Editing an antibody Fv against a DUF86 domain-containing protein

The surface covered by the binder was mostly helical, with charged side chains surrounding a hydrophobic patch and a loop along one side. It belonged to the target, a DUF86 domain-containing protein from Methanobacteriaceae. All structures and binding changes described here were computed, not measured.

Target sequence: MREITSHGKDEFLDNPHLLAAAKYELIVAIEAAISICNHINAKIGGKTPETYSDCFLLLVHNKIIRHDLGDRLADMARFRNLLVHVYSKVDDERVYQIIMQNFSDLEELTKEVGLY

Starting antibody Fv: VH: QVQLVQSGAEVKKPGSSVKVSCKASGGTFRNHNFSWVRQAPGQGLEWMGWIMTYYGMANYAQKFQGRVIITADESSNTAYMELNSLKSEDTAVYYCAKPRSASDDDSSYSSSGALVIWGQGTMVTVSS VL: DIVLTQTPLSLPVSLGDQASISCRSSQSVVDLYGYNSLHWYLQKPGQSPKLLIYKVSNRASGVPDRFSGSGSGTDFTLKISRVEAEDLGVYFCSQTDVLDRITFGAGTKLELK

The two are predicted to dock like this:
Amino acid sequence: MREITSHGKDEFLDNPHLLAAAKYELIVAIEAAISICNHINAKIGGKTPETYSDCFLLLVHNKIIRHDLGDRLADMARFRNLLVHVYSKVDDERVYQIIMQNFSDLEELTKEVGLY
Amino acid sequence: QVQLVQSGAEVKKPGSSVKVSCKASGGTFRNHNFSWVRQAPGQGLEWMGWIMTYYGMANYAQKFQGRVIITADESSNTAYMELNSLKSEDTAVYYCAKPRSASDDDSSYSSSGALVIWGQGTMVTVSS
Amino acid sequence: DIVLTQTPLSLPVSLGDQASISCRSSQSVVDLYGYNSLHWYLQKPGQSPKLLIYKVSNRASGVPDRFSGSGSGTDFTLKISRVEAEDLGVYFCSQTDVLDRITFGAGTKLELK
Repeated sequence: MREITSHGKDEFLDNPHLLAAAKYELIVAIEAAISICNHINAKIGGKTPETYSDCFLLLVHNKIIRHDLGDRLADMARFRNLLVHVYSKVDDERVYQIIMQNFSDLEELTKEVGLY
Repeated sequence: QVQLVQSGAEVKKPGSSVKVSCKASGGTFRNHNFSWVRQAPGQGLEWMGWIMTYYGMANYAQKFQGRVIITADESSNTAYMELNSLKSEDTAVYYCAKPRSASDDDSSYSSSGALVIWGQGTMVTVSS
Repeated sequence: DIVLTQTPLSLPVSLGDQASISCRSSQSVVDLYGYNSLHWYLQKPGQSPKLLIYKVSNRASGVPDRFSGSGSGTDFTLKISRVEAEDLGVYFCSQTDVLDRITFGAGTKLELK
């Protein structure tokens, strides 16, 4: 992620290898966050999430993370589904914007669940 | 409580376009995801597409791909559905609707995409 | 694409009757976690649809317990234990896939005999 985000927007959008690497790295990062979420929900013994996005909403319901973070992470999980299932239809401008916006959401998750 | 208020009825000629608005009020617009659903007179419900407002990304039903554009304007708390190249078969009531978000209700979290909140509907009539 | 087939399309009843509406899916509606993303809506005349049941059997807020949902895989049922006048209207089943795309059944009209 950091190496990819060190490039300017125009350089990023003009390099198909950089774009593919960024999409892959986003999928891996989002899946790691979902795995953390599933682990916590299993540990607390509550309701089982029904979608990847519902996993984060369960953390909100159980007061583990804030409402606004939960909604953002749920949308990130929905975005991961788009990347996995309709990769060629995802707007590359949006991928760049998501890289710039979502790094902090993943950091916020780790802080709120007590991970480093 | 979030409410969805839609723009008024429209009469259109074949070949023209329509843009229906859906304003969210009584809550925050942040992280709202909207679906658009239509219903021809005497017919059932037909999903057209949805938008993820946080990312500004839409996904469309295959039937409407290429004719529908779904957008959102966070500054006005408004989602839009534009349908192009109108035909008489597009005569319908158009609804916006949304699933539950964490900001709406944290006592019951999971809707699994079920549409909890619906606008009042907008009648679009396409006639020569 | 998933097709949802509702039967019957019209269900005449008397008030106080038990009513049963079927929704059959052309494919399994089980999500990646093994849960059914099958929902039920009621549309009363002149009104927007209203969510009744989500995820097969969970009643939405404010929905009376005379409504119940059941089923799995491809076969789902909505039951009304004692029909009241406010229950009249058109019932739709729907499913939501992993991309949040929605399919509706054709509807079942619950009406007085």

Residues are numbered sequentially along each chain, not by an antibody scheme. Each trial was built on, and compared with, the best design so far, called the working design.

In trial 1, light-chain D100→H was expected to weaken the complex. The aspartate, in CDR-L3, had formed a salt bridge with target R78. The variant could not be placed reliably on the target, so its contacts were unknown, but a mostly neutral histidine would be a poor substitute for that negative charge.

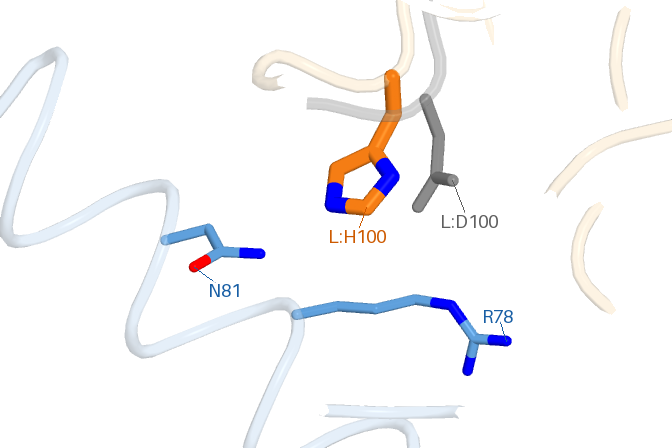
Light-chain D100→H, overlaid on the earlier pose, with the old side chain gray, the new one orange, and target R78 and N81 blue. Each close-up shows one of several predicted models, with close polar atoms joined by dashes; the description keeps to bonds found in a majority of the models.

Trial 2 combined heavy-chain N33→D and D106→G, and predicted affinity decreased as a result. In CDR-H1, N33 had hydrogen-bonded to target D75. The aspartate gained a salt bridge to target R78 but put a negative charge beside D75, while heavy-chain Y54 and Y55 lost their hydrogen bonds to target D105 and N102. Position 106, in CDR-H3, only grazed target H61 before and after. Repulsion was a plausible cause, although neither edit was tested alone.

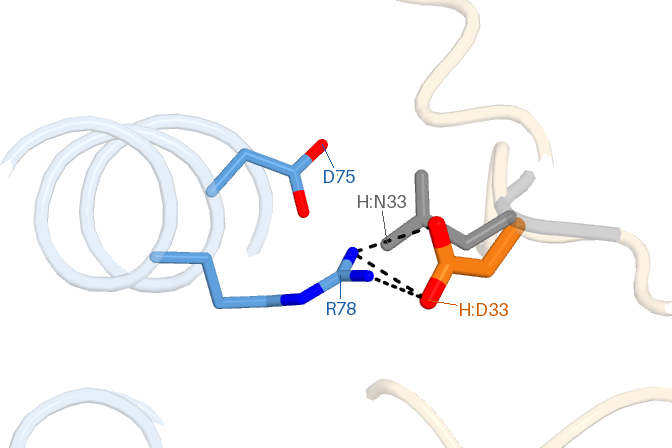
Heavy-chain N33→D with target D75 and R78.

Heavy-chain D106→Q, in trial 3, probably made no difference to modelled binding. The glutamine rested against target H67, whereas the aspartate had skimmed H61. This peripheral contact apparently added little, and the edit was not kept.

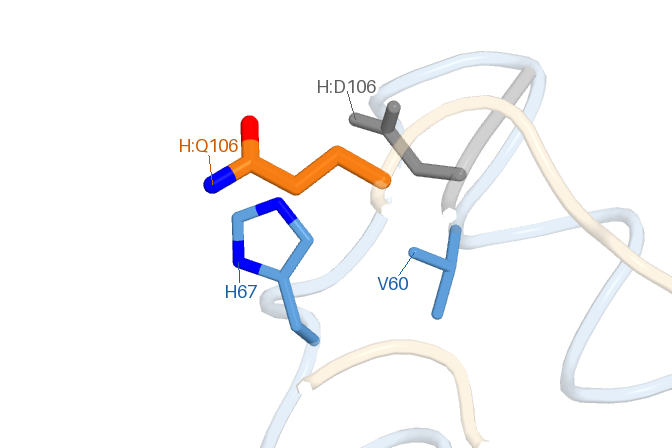
Heavy-chain D106→Q with target V60 and H67.

With light-chain Y33→S in place in trial 4, the binder was predicted to bind about as well as before. The CDR-L1 tyrosine had lain along target P49 through Y52 and hydrogen-bonded to the Y52 backbone, while serine hardly reached E50 and T51. The contacts did not explain why that loss cost so little. The working design kept its tyrosine.

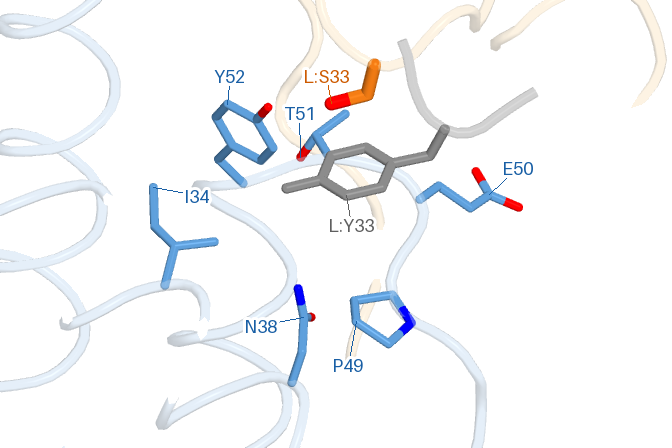
Light-chain Y33→S with target P49, E50, T51 and Y52.

In trial 5, light-chain Y35→F was expected to leave the strength of the complex unchanged. Without its hydroxyl, this CDR-L1 ring still met target E50 but no longer T48. The hydroxyl seemed dispensable, but the edit offered no gain and was set aside.

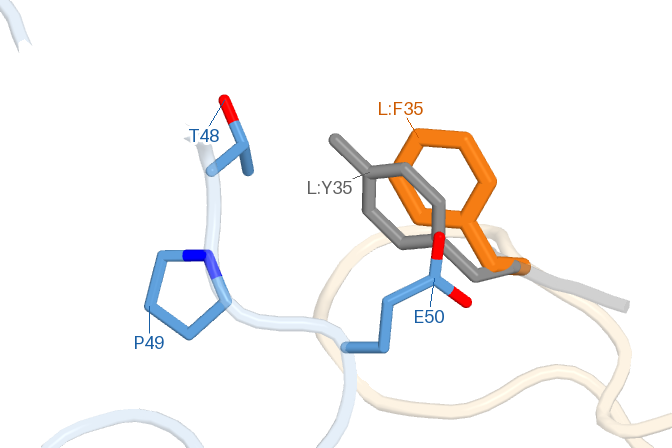
Light-chain Y35→F with target T48, P49 and E50.

Trial 6 paired heavy-chain Y55→S with Y109→F, and computed affinity fell. In CDR-H2, Y55 had contacted target D75 and the hydrophobic M76, F79 and I98, and hydrogen-bonded to N102. Serine made only a backbone hydrogen bond to target R94. In CDR-H3, phenylalanine kept the tyrosine's contacts with target D54 and L58 but lost K47, L57 and H61. Reduced packing at either site could have been responsible.

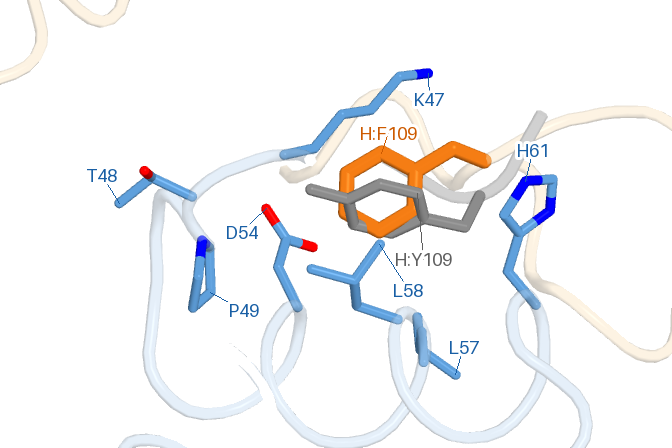
Heavy-chain Y109→F with target K47, D54, L57, L58 and H61.

Heavy-chain M52→Y, in trial 7, was predicted to impair binding severely. The flexible CDR-H2 methionine had fitted against target D75, R78 and F79, and no dependable arrangement emerged for the variant. A rigid, wider ring may have been too bulky for this space.

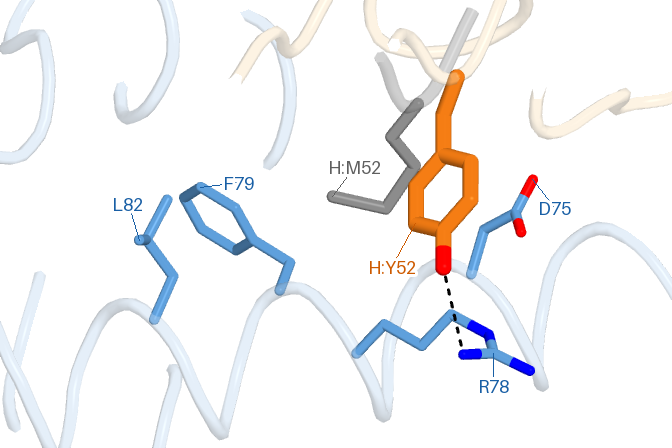
Heavy-chain M52→Y with target D75, R78, F79 and L82.

With heavy-chain M52→R and light-chain Y33→R in trial 8, the binder bound far worse in the model. Neither arginine could be located with confidence. They replaced the methionine against target R78 and F79 and the tyrosine along target P49 through Y52. A positive charge near R78 was a reasonable suspect, but the light-chain arginine could also have contributed.

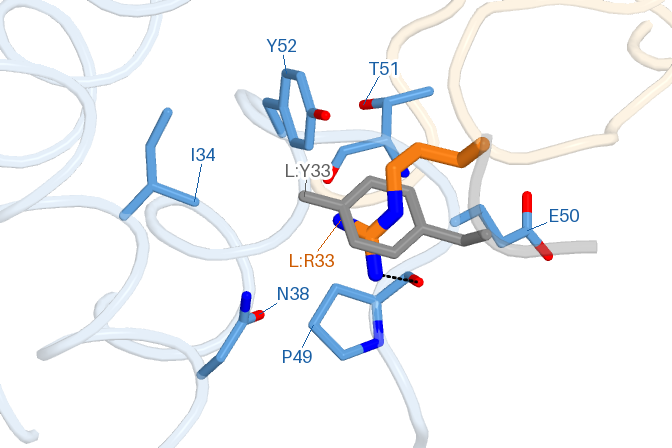
Light-chain Y33→R with target P49, E50, T51 and Y52.

In trial 9, heavy-chain Y54→K was expected to weaken the complex. This CDR-H2 tyrosine had leaned on target R72 and D75 and hydrogen-bonded to D105. Lysine merely brushed target Q101, and the neighboring heavy-chain Y55 lost its hold on target M76 and N102. A flexible cation probably suited the surroundings of R72 less well than a flat ring.

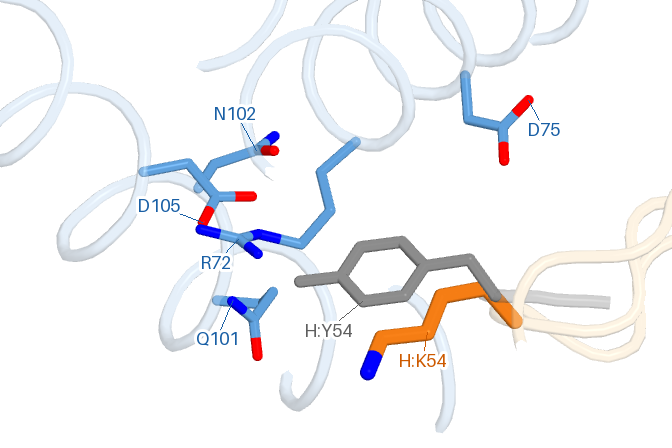
Heavy-chain Y54→K with target R72, D75, Q101 and D105.

As a result of heavy-chain N31→L in trial 10, predicted affinity increased. The CDR-H1 asparagine had made only glancing contact with target D68, D71, R72 and D75, whereas leucine settled against D68 and D71. Even acidic residues offer carbon atoms to pack against, which may explain the gain. The edit entered the working design.

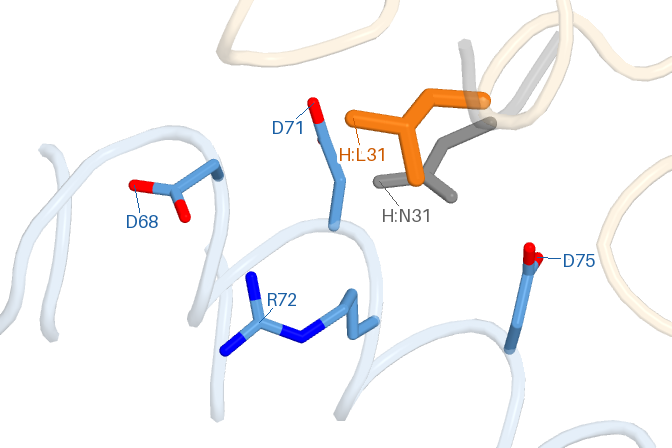
Heavy-chain N31→L with target D68, D71, R72 and D75.

Heavy-chain L31→V and light-chain L99→P, together in trial 11, greatly impaired predicted binding. The heavy-chain leucine had touched target D68 and D71, and the CDR-L3 leucine had covered target N81, L82 and H85. The variant gave no trustworthy structure of the complex. Valine has less reach and proline can distort a loop, but their effects could not be separated.

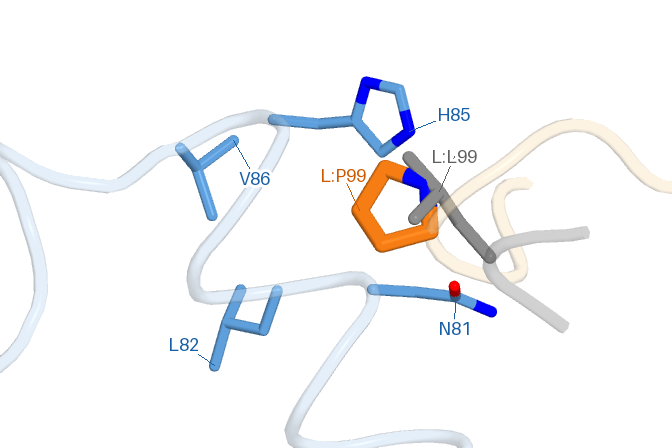
Light-chain L99→P with target N81, L82, H85 and V86.

With heavy-chain Y55→L in trial 12, the binder was predicted to bind better. Leucine preserved the contacts with target D75, M76, F79 and I98 and the backbone hydrogen bond to R94. It packed against target N102, which now hydrogen-bonded to heavy-chain Y54 instead. The smaller hydrophobic side chain may have covered the patch while letting its neighbor fit more closely. The edit was carried forward.

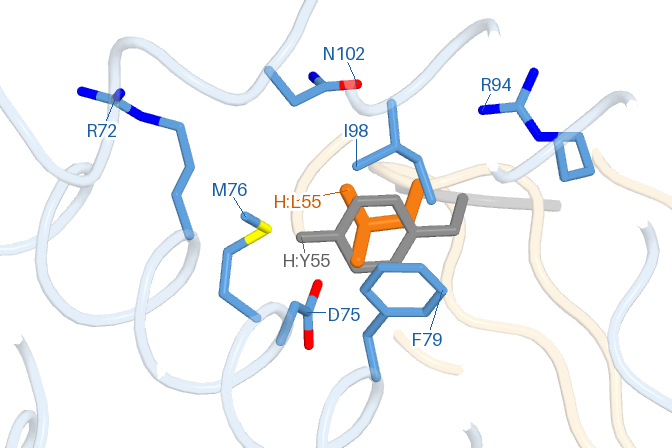
Heavy-chain Y55→L with target D75, M76, F79, I98 and N102.

In trial 13, heavy-chain Y54→W was expected to loosen the complex. Tryptophan retained the contact with target R72 and the hydrogen bond to D105, but lost the packing against N102 and D105 and the hydrogen bond to N102. Taken with the lysine result, this suggested that the site preferred tyrosine's particular combination of ring and hydroxyl.

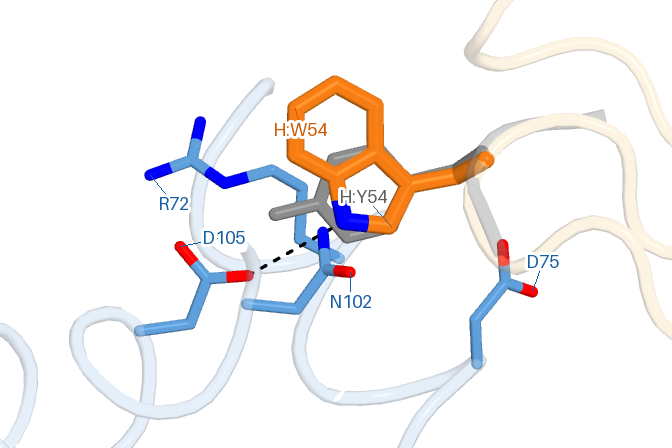
Heavy-chain Y54→W with target R72, N102 and D105.

Following heavy-chain A102→Q in trial 14, computed affinity decreased. The CDR-H3 alanine had touched target H67 and made a backbone hydrogen bond to D71. Glutamine kept both, adding contacts with target L57 and V60 and a backbone hydrogen bond to H67. These gains did not explain the outcome, and alanine stayed.

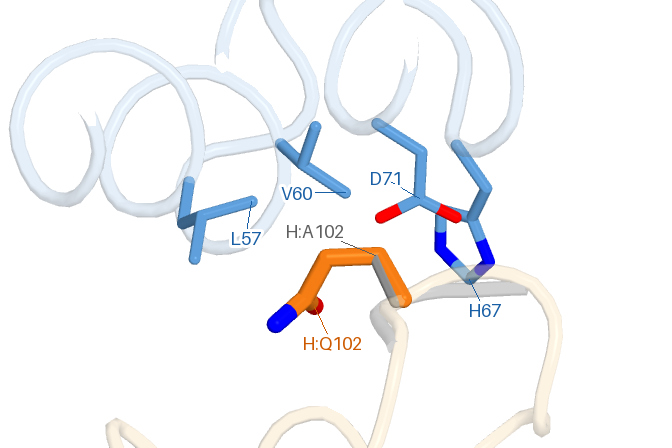
Heavy-chain A102→Q with target L57, V60, H67 and D71.

Heavy-chain G56→R and light-chain G34→Y, combined in trial 15, improved predicted binding. In CDR-H2, arginine lay against target R94 despite their like charges, where glycine had scarcely reached it. In CDR-L1, glycine had made no consistent contact, while tyrosine packed against target T51 and formed a backbone-to-backbone hydrogen bond with E50. Light-chain Y33 gained a similar bond with target T51, although light-chain Y35 lost contact with E50. Closer pairing with the target loop may have helped, but neither edit could be credited alone. Both were kept.

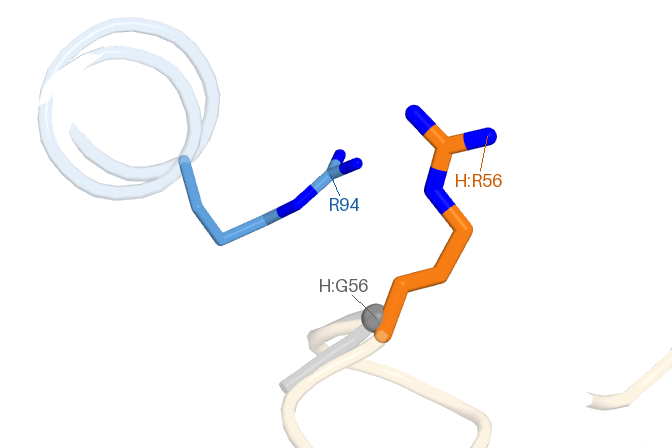
Heavy-chain G56→R with target R94.

The best design overall carried heavy-chain N31→L, Y55→L and G56→R with light-chain G34→Y. Its interface was modelled with confidence, and it was predicted to bind far better than the starting Fv.

Final design: VH: QVQLVQSGAEVKKPGSSVKVSCKASGGTFRLHNFSWVRQAPGQGLEWMGWIMTYLRMANYAQKFQGRVIITADESSNTAYMELNSLKSEDTAVYYCAKPRSASDDDSSYSSSGALVIWGQGTMVTVSS VL: DIVLTQTPLSLPVSLGDQASISCRSSQSVVDLYYYNSLHWYLQKPGQSPKLLIYKVSNRASGVPDRFSGSGSGTDFTLKISRVEAEDLGVYFCSQTDVLDRITFGAGTKLELK

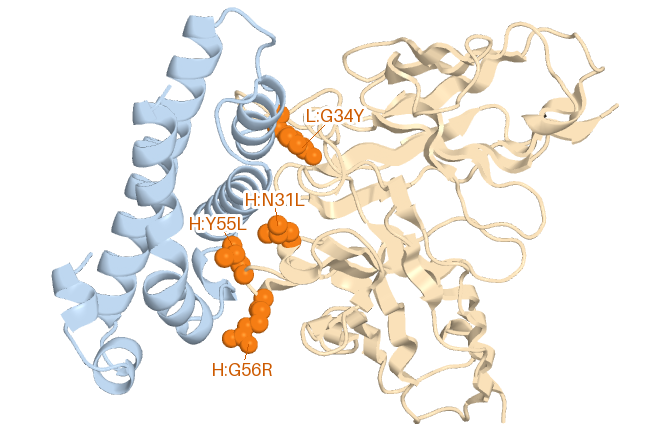
The whole final complex, with the target pale blue, the binder pale orange, and side chains that differ from the start as orange spheres.

Against this target, the predictions favored nonaromatic hydrophobic side chains on the helices: heavy-chain M52 and L55 around target F79, and heavy-chain L31 against target D68 and D71. They also favored tyrosine at heavy-chain 54 to reach target N102 and D105, a small alanine at heavy-chain 102, and a negative charge at light-chain 100 opposite target R78. Support for light-chain L99 near target L82, light-chain Y34 along the target loop and heavy-chain R56 beside target R94 came only from paired edits. Heavy-chain 106 and light-chain 33 and 35 each tolerated a substitution.

The predictions argued against a bulky ring at heavy-chain 52, lysine or tryptophan at heavy-chain 54, and loss of the salt bridge to target R78. Less certainly, they disfavored arginine at heavy-chain 52, an acid beside target D75, serine at heavy-chain 55 and proline at light-chain 99.